User: One tyrosine stands apart at this site on a DUF4279 domain-containing protein: it sits in a loop, while the site's other tyrosines lie on strands.

The target is: MPRAYVYFHISGEYLPLDQITREMGMEPTEQWSKGDRGKYVNERHKSGWSLRGPLDESNTVLRDHIEAFLPILETRIEAVKRFSENFDTYLVSVGYYDETASPGLSLSRSMVSRIAALGLALDADLYFAKDK

The starting minibinder, 71 residues long, is: MRELAKAEKDDVSITAYEDGDNVIVILDADGEIDENTFSYKNLSEEFFDFLRHIKFDPYDIDLDALKKIAQ

This is the structural model for those sequences.
């Protein structure tokens, strides 16, 4: 069944995870330290801090997900920009599509400017699968 | 075989192919290749969750965990 979501991801060899959580004022959806056992890796070679966007996955339109998430990140833009200067930071867009729905990823010029102002790289994983 | 999904970062790639009723997952880590076969019926949100989790840290993949999501 088609679905989509977005998340904010910070990556680096060593991350000050508690400080990131405190400065963001939000608990992460997932976090880990270098050396931790991951769900699908025996040992993490990098630390990570991730925060899922607010919309339900049943909305397949990634533009809606990004539009809803940007104000949340912008509320703490000074922290996000500081993380972007010190670590690798991404706005990640994920789409699971099939022949019934595949809206892709479409951004307005305003959204592109806002993502850039936050200092974020845009990353997209768009999967197309044929259901039987 | 039809390519269903692919993730690449640095010198690691993971590719999923459809082959009849199966999905074949090929993990290529700097020329070291692992191939795993899954039932097409078991291709699930967990498989895509796996791809997302390894994208930013694609090293030292837990193949036993991967095999479990195929069941």
């Amino acid at each position: 069944m088609p679905r989509a979501y977005v998340y904010f991801h910070i990556s680096g060899e060593y991350l000050p995870l508690d400080q990131i959580t405190r400065e963001m004022g939000m608990e992460p959806t997932e976090q880990w330290s270098k050396g931790d056992r991951g769900k699908y890796v025996n040992e993490r070679h990098k630390s990570g801090w991730s925060l899922r966007g607010p919309l339900d996955e049943s909305n397949t339109v990634l533009r809606d997900h990004i539009e809803a998430f940007l104000p949340i990140l912008e509320t703490r833009i000074e922290a996000v920009k500081r993380f972007s200067e010190n670590f690798d930071t991404y706005l990640v867009s994920v789409g699971y599509y099939d022949e019934t729905a595949s809206p892709g990823l479409s951004l307005s010029r305003s959204m592109v400017s806002r993502i850039a102002a936050l200092g974020l790289a845009l990353d997209a994983d768009l999967y197309f699968a044929k259901d039987k | 075989m039809r390519e269903l999904a692919k993730a690449e970062k640095d010198d690691v790639s993971i590719t999923a192919y459809e082959d009849g009723d199966n999905v074949i997952v090929i993990l290529d880590a700097d020329g070291e290749i692992d191939e795993n076969t899954f039932s097409y019926k078991n291709l699930s949100e967990e498989f895509f969750d796996f791809l997302r989790h390894i994208k930013f840290d694609p090293y030292d993949i837990d193949l036993d965990a991967l095999k479990k999501i195929a069941q």

How are its mutants judged?

Expert: Each is compared with the incumbent, the best design so far. All structures are models, and effects on binding are predicted from their interfaces rather than measured.

User: What does His53 to Gln do, in the binder's first helix?

Expert: His53 has no contacts to describe, because the starting design cannot be placed reliably on the target. With Gln, predicted affinity is far higher, and this mutant becomes the incumbent. Gln53 rests against target Tyr40 and hydrogen-bonds to Arg44, which may help settle the binder on that loop.

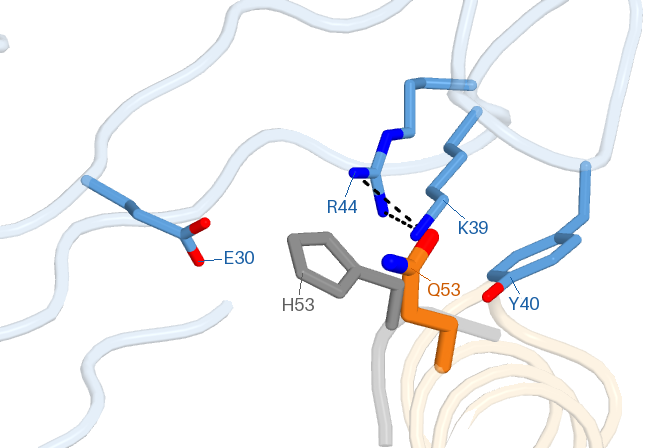
Binder His53 to Gln near target Lys39, Tyr40 and Arg44, with the old side chain gray, the new one orange and target residues blue. Only one of the repeated predictions is pictured each time, with dashes for its possible hydrogen bonds; the text counts only contacts that most of the models share.

User: And Asp57 to Gly, along the same helix?

Expert: Asp57 lies against target Arg44 and His45 and hydrogen-bonds to the backbone of His45 and Lys46. Computed binding goes down sharply, and the mutant has no dependable placement. Glycine removes the side chain that holds the loop and may also loosen the helix.

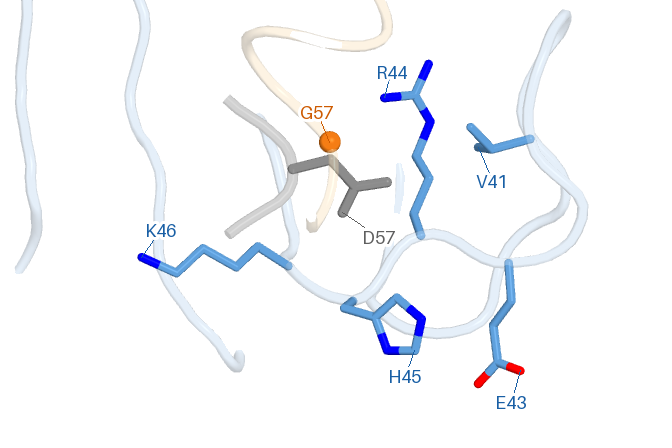
Binder Asp57 to Gly beside target Arg44, His45 and Lys46.

User: What about binder Gln53 to Met?

Expert: Gln53 touches target Tyr40 and hydrogen-bonds to Arg44. Predicted affinity is far lower with Met, and the binding arrangement becomes uncertain. Methionine is similar in size but a poor hydrogen-bond partner, so polarity probably matters here.

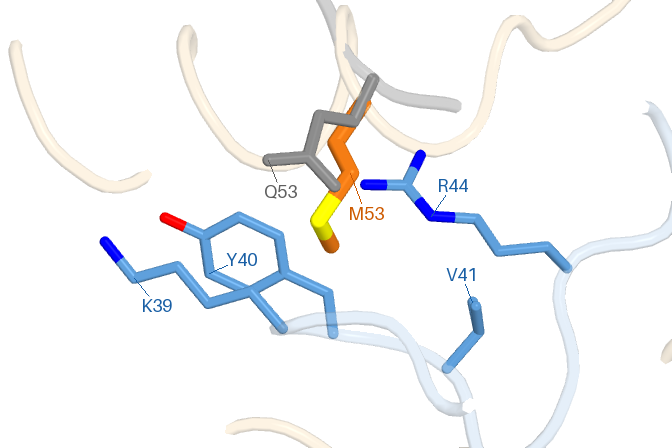
Binder Gln53 to Met, overlaid on the earlier design's pose, near target Tyr40 and Arg44.

User: How does Glu32 to Asp fare, on the binder's fourth strand?

Expert: Glu32 sits close to another negative charge, target Glu43. Computed binding hardly moves, so the incumbent stays. Asp32 touches target His45, but shortening the side chain keeps its charge, perhaps explaining the small effect.

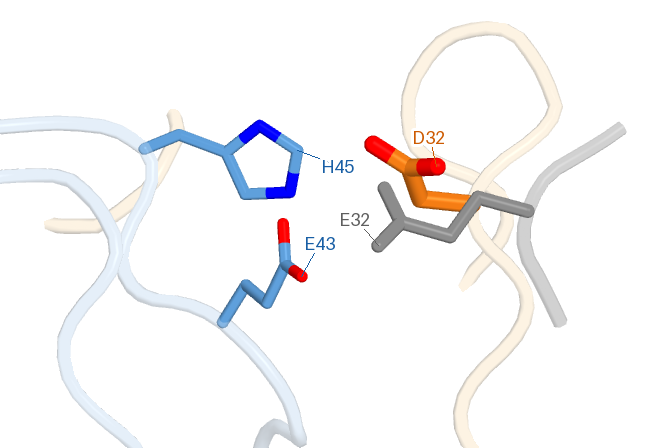
Binder Glu32 to Asp with target Glu43 and His45.

User: What happens with Phe56 to Gln, in the binder's first helix?

Expert: Phe56 lies on the target's strands, against His9, Tyr90 and Val92. Computed binding goes up, and Gln56 is carried forward. It touches target His9 and Tyr7 and hydrogen-bonds to the latter, suggesting that an amide suits these polar aromatic residues. Elsewhere, binder Leu51 and the Arg52 backbone engage target Tyr127, and binder Tyr59 gains a hydrogen bond to target His45.

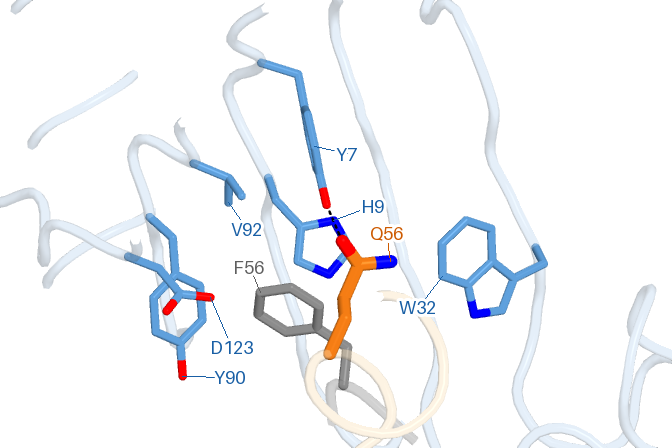
Binder Phe56 to Gln among target Tyr7, His9, Tyr90 and Val92.

User: And Tyr59 to Arg, in the binder loop that follows?

Expert: Tyr59 leans on target His45 and hydrogen-bonds to it. This mutant's predicted affinity is lower. Arg59 finds no consistent partner, although binder Lys55 now touches target Asp125. A flexible, charged chain apparently cannot stand in for the ring.

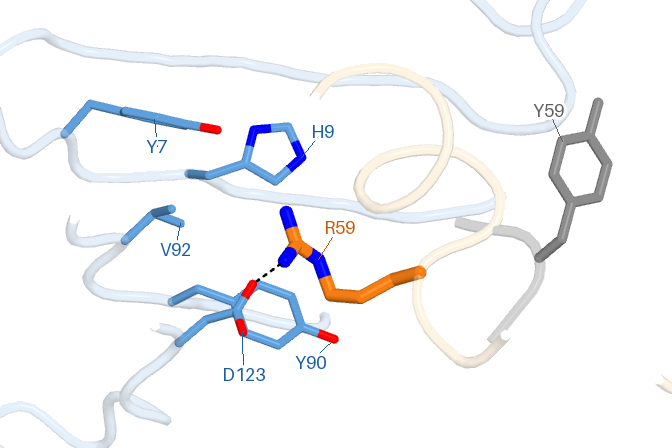
Binder Tyr59 to Arg, with the old binder overlaid on the new pose, near target Tyr90 and Asp123.

User: What if binder Asp34 to Gln and Phe48 to Ile come together?

Expert: Asp34, on the fourth strand, touches target Val41 and hydrogen-bonds to Asn42. Phe48, in the first helix, nestles among target Tyr96, Tyr127, Phe128 and Ala129. Computed binding goes down steeply. Gln34 keeps the hydrogen bonds, while Ile48 reaches only Tyr96 and Tyr127, and binder Leu51 and Arg52 lose their hold on Tyr127. The helix may sit less well, but neither mutation can be blamed alone.

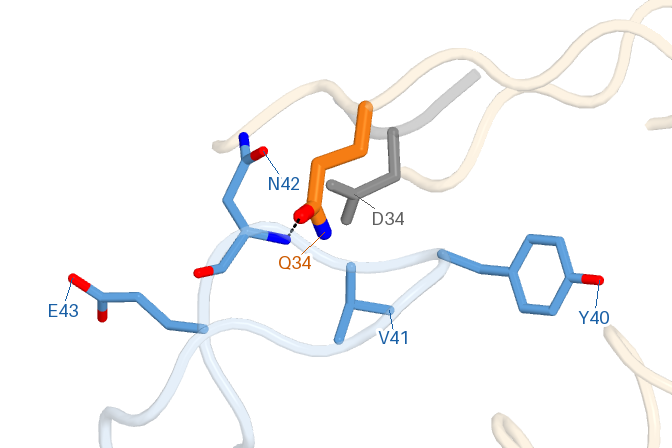
Binder Asp34 to Gln beside target Val41 and Asn42.

User: How about binder Glu46 to Asp with Pro58 to Phe?

Expert: The backbone of Glu46, in the first helix, hydrogen-bonds to target Tyr40, and loop residue Pro58 touches target Lys46. Predicted affinity is higher, so both mutations join the incumbent. Asp46 keeps the backbone bond, and Phe58 rests on target His45. Binder Gln56 gains target Trp32 and Arg44, and binder Tyr59 gains Tyr90, though some earlier contacts go. The region around the helix end may fit better, but the credit belongs to the pair.

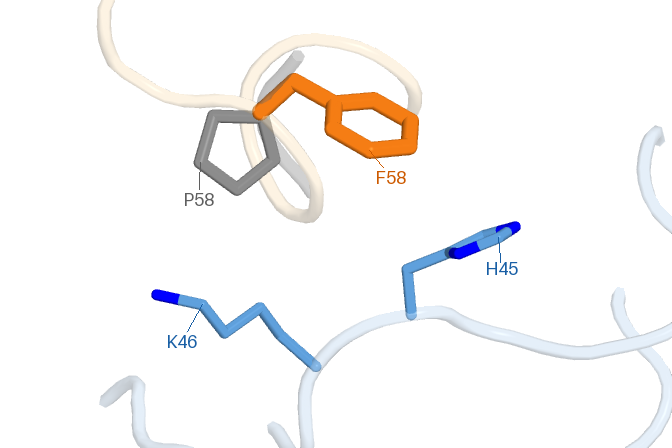
Binder Pro58 to Phe next to target His45 and Lys46.

User: What does Phe50 to Tyr do, in the binder's first helix?

Expert: Phe50 sits against target Tyr40. Predicted affinity is about the same, and Phe stays. Tyr50 makes the same contact, with no evident use for its hydroxyl.

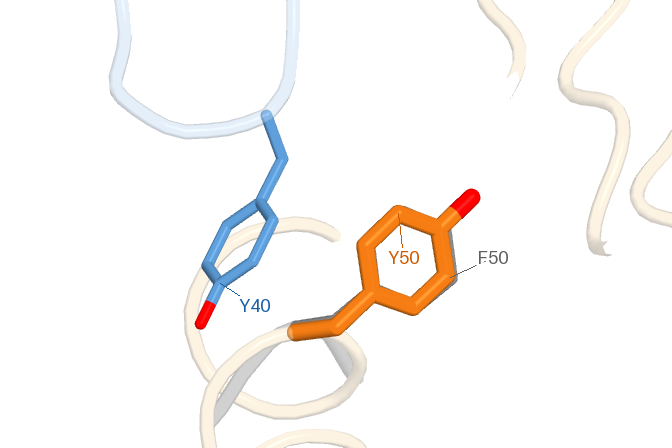
Binder Phe50 to Tyr beside target Tyr40.

User: And binder Phe48 to Leu?

Expert: Phe48 still touches target Tyr96, Tyr127, Phe128 and Ala129. Computed binding holds roughly level, leaving the incumbent in place. Leu48 keeps only Tyr96 and Tyr127, and binder Leu51 and Arg52 let go of Tyr127. The Ile48 double mutant shares these losses, so they seem insufficient to explain its result.

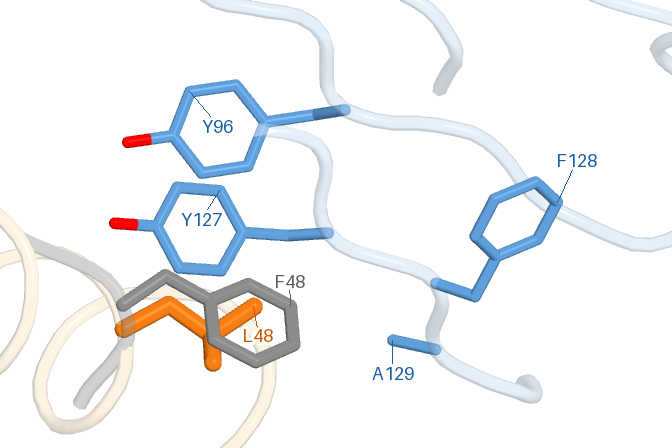
Binder Phe48 to Leu among target Tyr96, Tyr127, Phe128 and Ala129.

User: What follows from binder Asp57 to Asn?

Expert: In this incumbent, Asp57 forms a salt bridge with target Arg44 and hydrogen-bonds to the His45 backbone. Predicted affinity is far lower. Asn57 keeps the backbone bond but loses the bridge, and binder Asp46, Gln56 and Ala70 lose hydrogen bonds too. Since Asn is nearly the same shape as Asp, the negative charge is probably what counts.

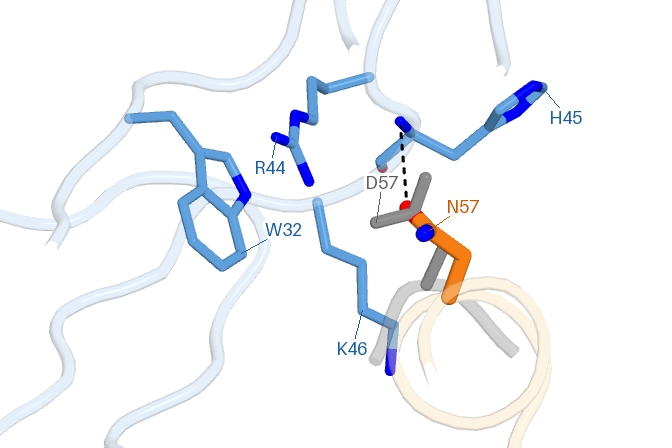
Binder Asp57 to Asn near target Trp32, Arg44 and His45.

User: What about binder Asp46 to Gln?

Expert: Asp46 hydrogen-bonds to target Tyr40 through its backbone. There is little change in computed binding, and Asp is retained. Gln46 only grazes Tyr40, suggesting that neither that bond nor this charge is essential.

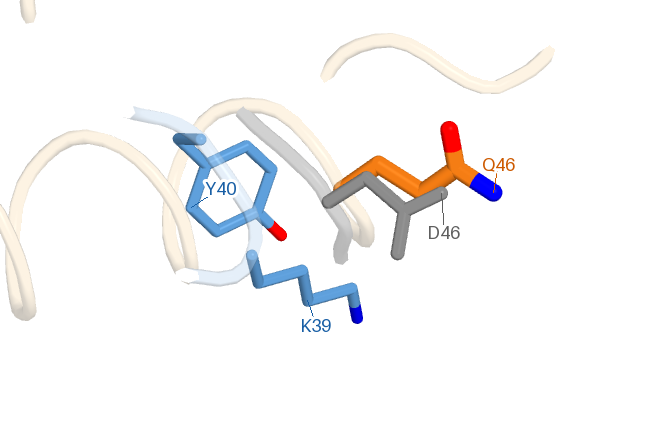
Binder Asp46 to Gln with target Lys39 and Tyr40.

User: And binder Phe48 to Asn together with Phe50 to Tyr?

Expert: Phe48 covers the target patch around Tyr96 and Tyr127, while Phe50 meets target Tyr40. Predicted affinity is essentially unchanged, so neither mutation is kept. Asn48 touches only Tyr127, and Tyr50 stays on Tyr40. Binder Lys67 gains a salt bridge with target Asp125, possibly offsetting hydrogen bonds lost by binder Asp46 and Arg52.

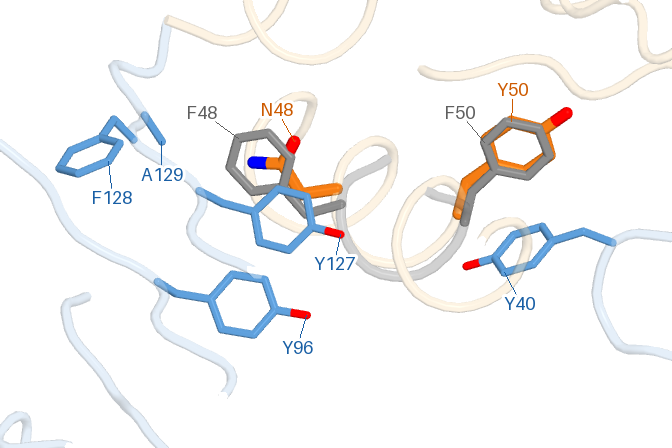
Binder Phe48 to Asn and Phe50 to Tyr, with target Tyr40, Tyr96 and Tyr127.

User: How does Asp49 to Val fare, in the binder's first helix?

Expert: Asp49 makes a salt bridge with target Lys39 and both touches and hydrogen-bonds to Tyr40. Computed binding goes down. Val49 scarcely reaches Tyr40, and binder Arg52 loses hydrogen bonds to target Tyr7 and Tyr127. The likely cause is that valine offers neither charge nor a hydrogen-bonding side chain.

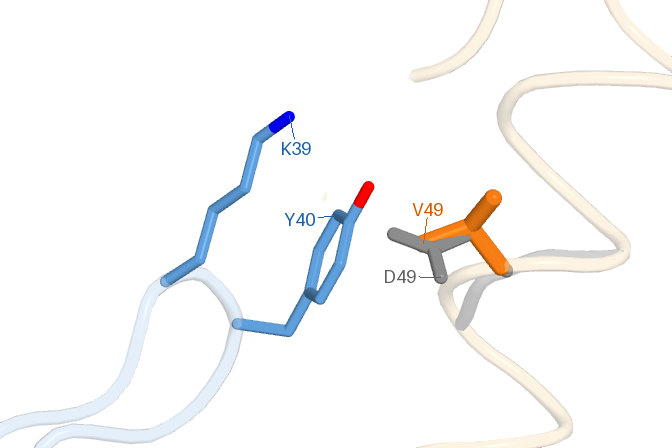
Binder Asp49 to Val facing target Lys39 and Tyr40.

User: What happens with binder Gln53 to His, restoring the starting residue?

Expert: Gln53 now touches just target Tyr40. Predicted affinity stays about level, and Gln remains. His53 lies against target Gly38, Lys39, Tyr40 and Arg44, with its backbone bonded to Arg44, while some hydrogen bonds elsewhere disappear. Glutamine's early advantage seems to depend on context, as the mutations adopted since may hold the binder in place without it.

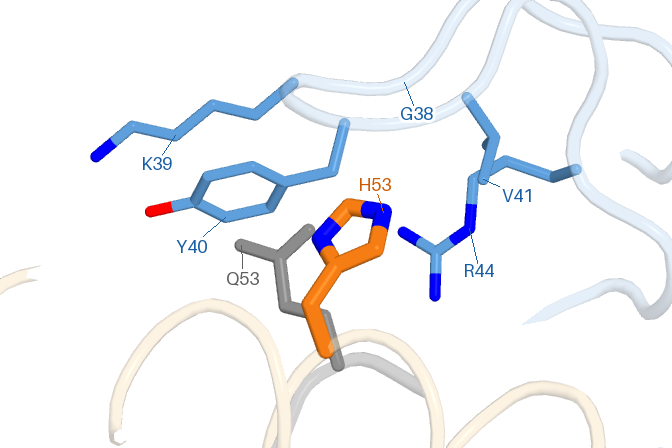
Binder Gln53 to His alongside target Gly38, Lys39, Tyr40 and Arg44.

User: And binder Asp34 to Met with Gln71 to Tyr?

Expert: Asp34 touches target Val41 and hydrogen-bonds to the backbone and side chain of Asn42. Gln71, at the binder's tail, touches target Phe128. For this pair, computed binding goes down. Met34 contacts Val41 and Asn42 without hydrogen bonds, and Tyr71 stays on Phe128. The missing bonds are a plausible cause, though neither mutation is tested alone.

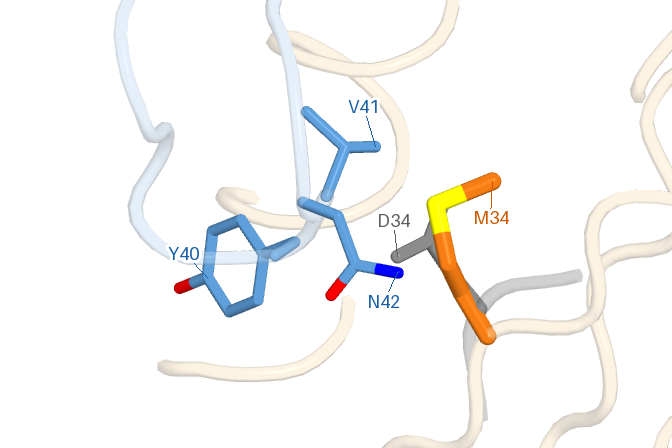
Binder Asp34 to Met near target Tyr40, Val41 and Asn42.

User: Which design comes out best overall?

Expert: The incumbent carrying Glu46 to Asp, His53 to Gln, Phe56 to Gln and Pro58 to Phe. Its predicted affinity is far higher than the starting design's, and its interface is modelled with confidence.

Its sequence is: MRELAKAEKDDVSITAYEDGDNVIVILDADGEIDENTFSYKNLSEDFFDFLRQIKQDFYDIDLDALKKIAQ

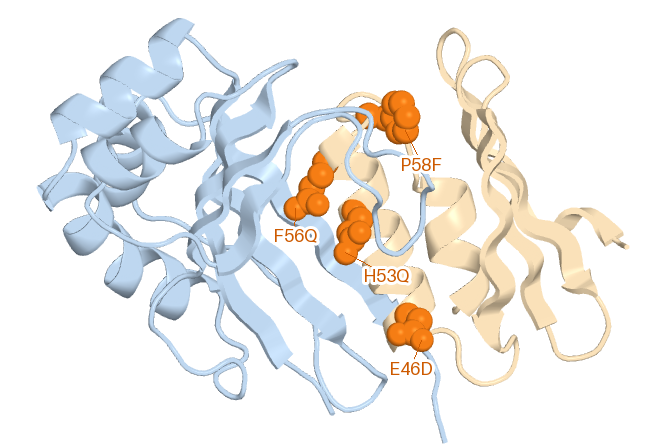
The whole final complex, with the target pale blue, the binder pale orange and side chains that differ from the start as orange spheres.

User: So what does this target want from a binder?

Expert: The predictions favor acidic residues facing the positive charges of the target's loop: above all binder Asp57 against Arg44, then binder Asp49 against Lys39 and Tyr40. They also favor Gln over Phe at binder position 56, between target Tyr7 and Arg44, and a polar residue at 53, where His matches Gln once the other mutations are present.

Rings suit binder position 59 and possibly 58, whose Phe is only tested alongside Asp46. Either Phe or Tyr serves at 50, against target Tyr40. Binder Asp34 is worth keeping, although that evidence comes from double mutants. Binder positions 32, 46 and 48 tolerate some change, even though Phe48 looks heavily engaged.

The predictions argue against removing the charge at binder positions 57 or 49, placing Met at 53 or Arg at 59, and pairing Gln34 with Ile48 or Met34 with Tyr71.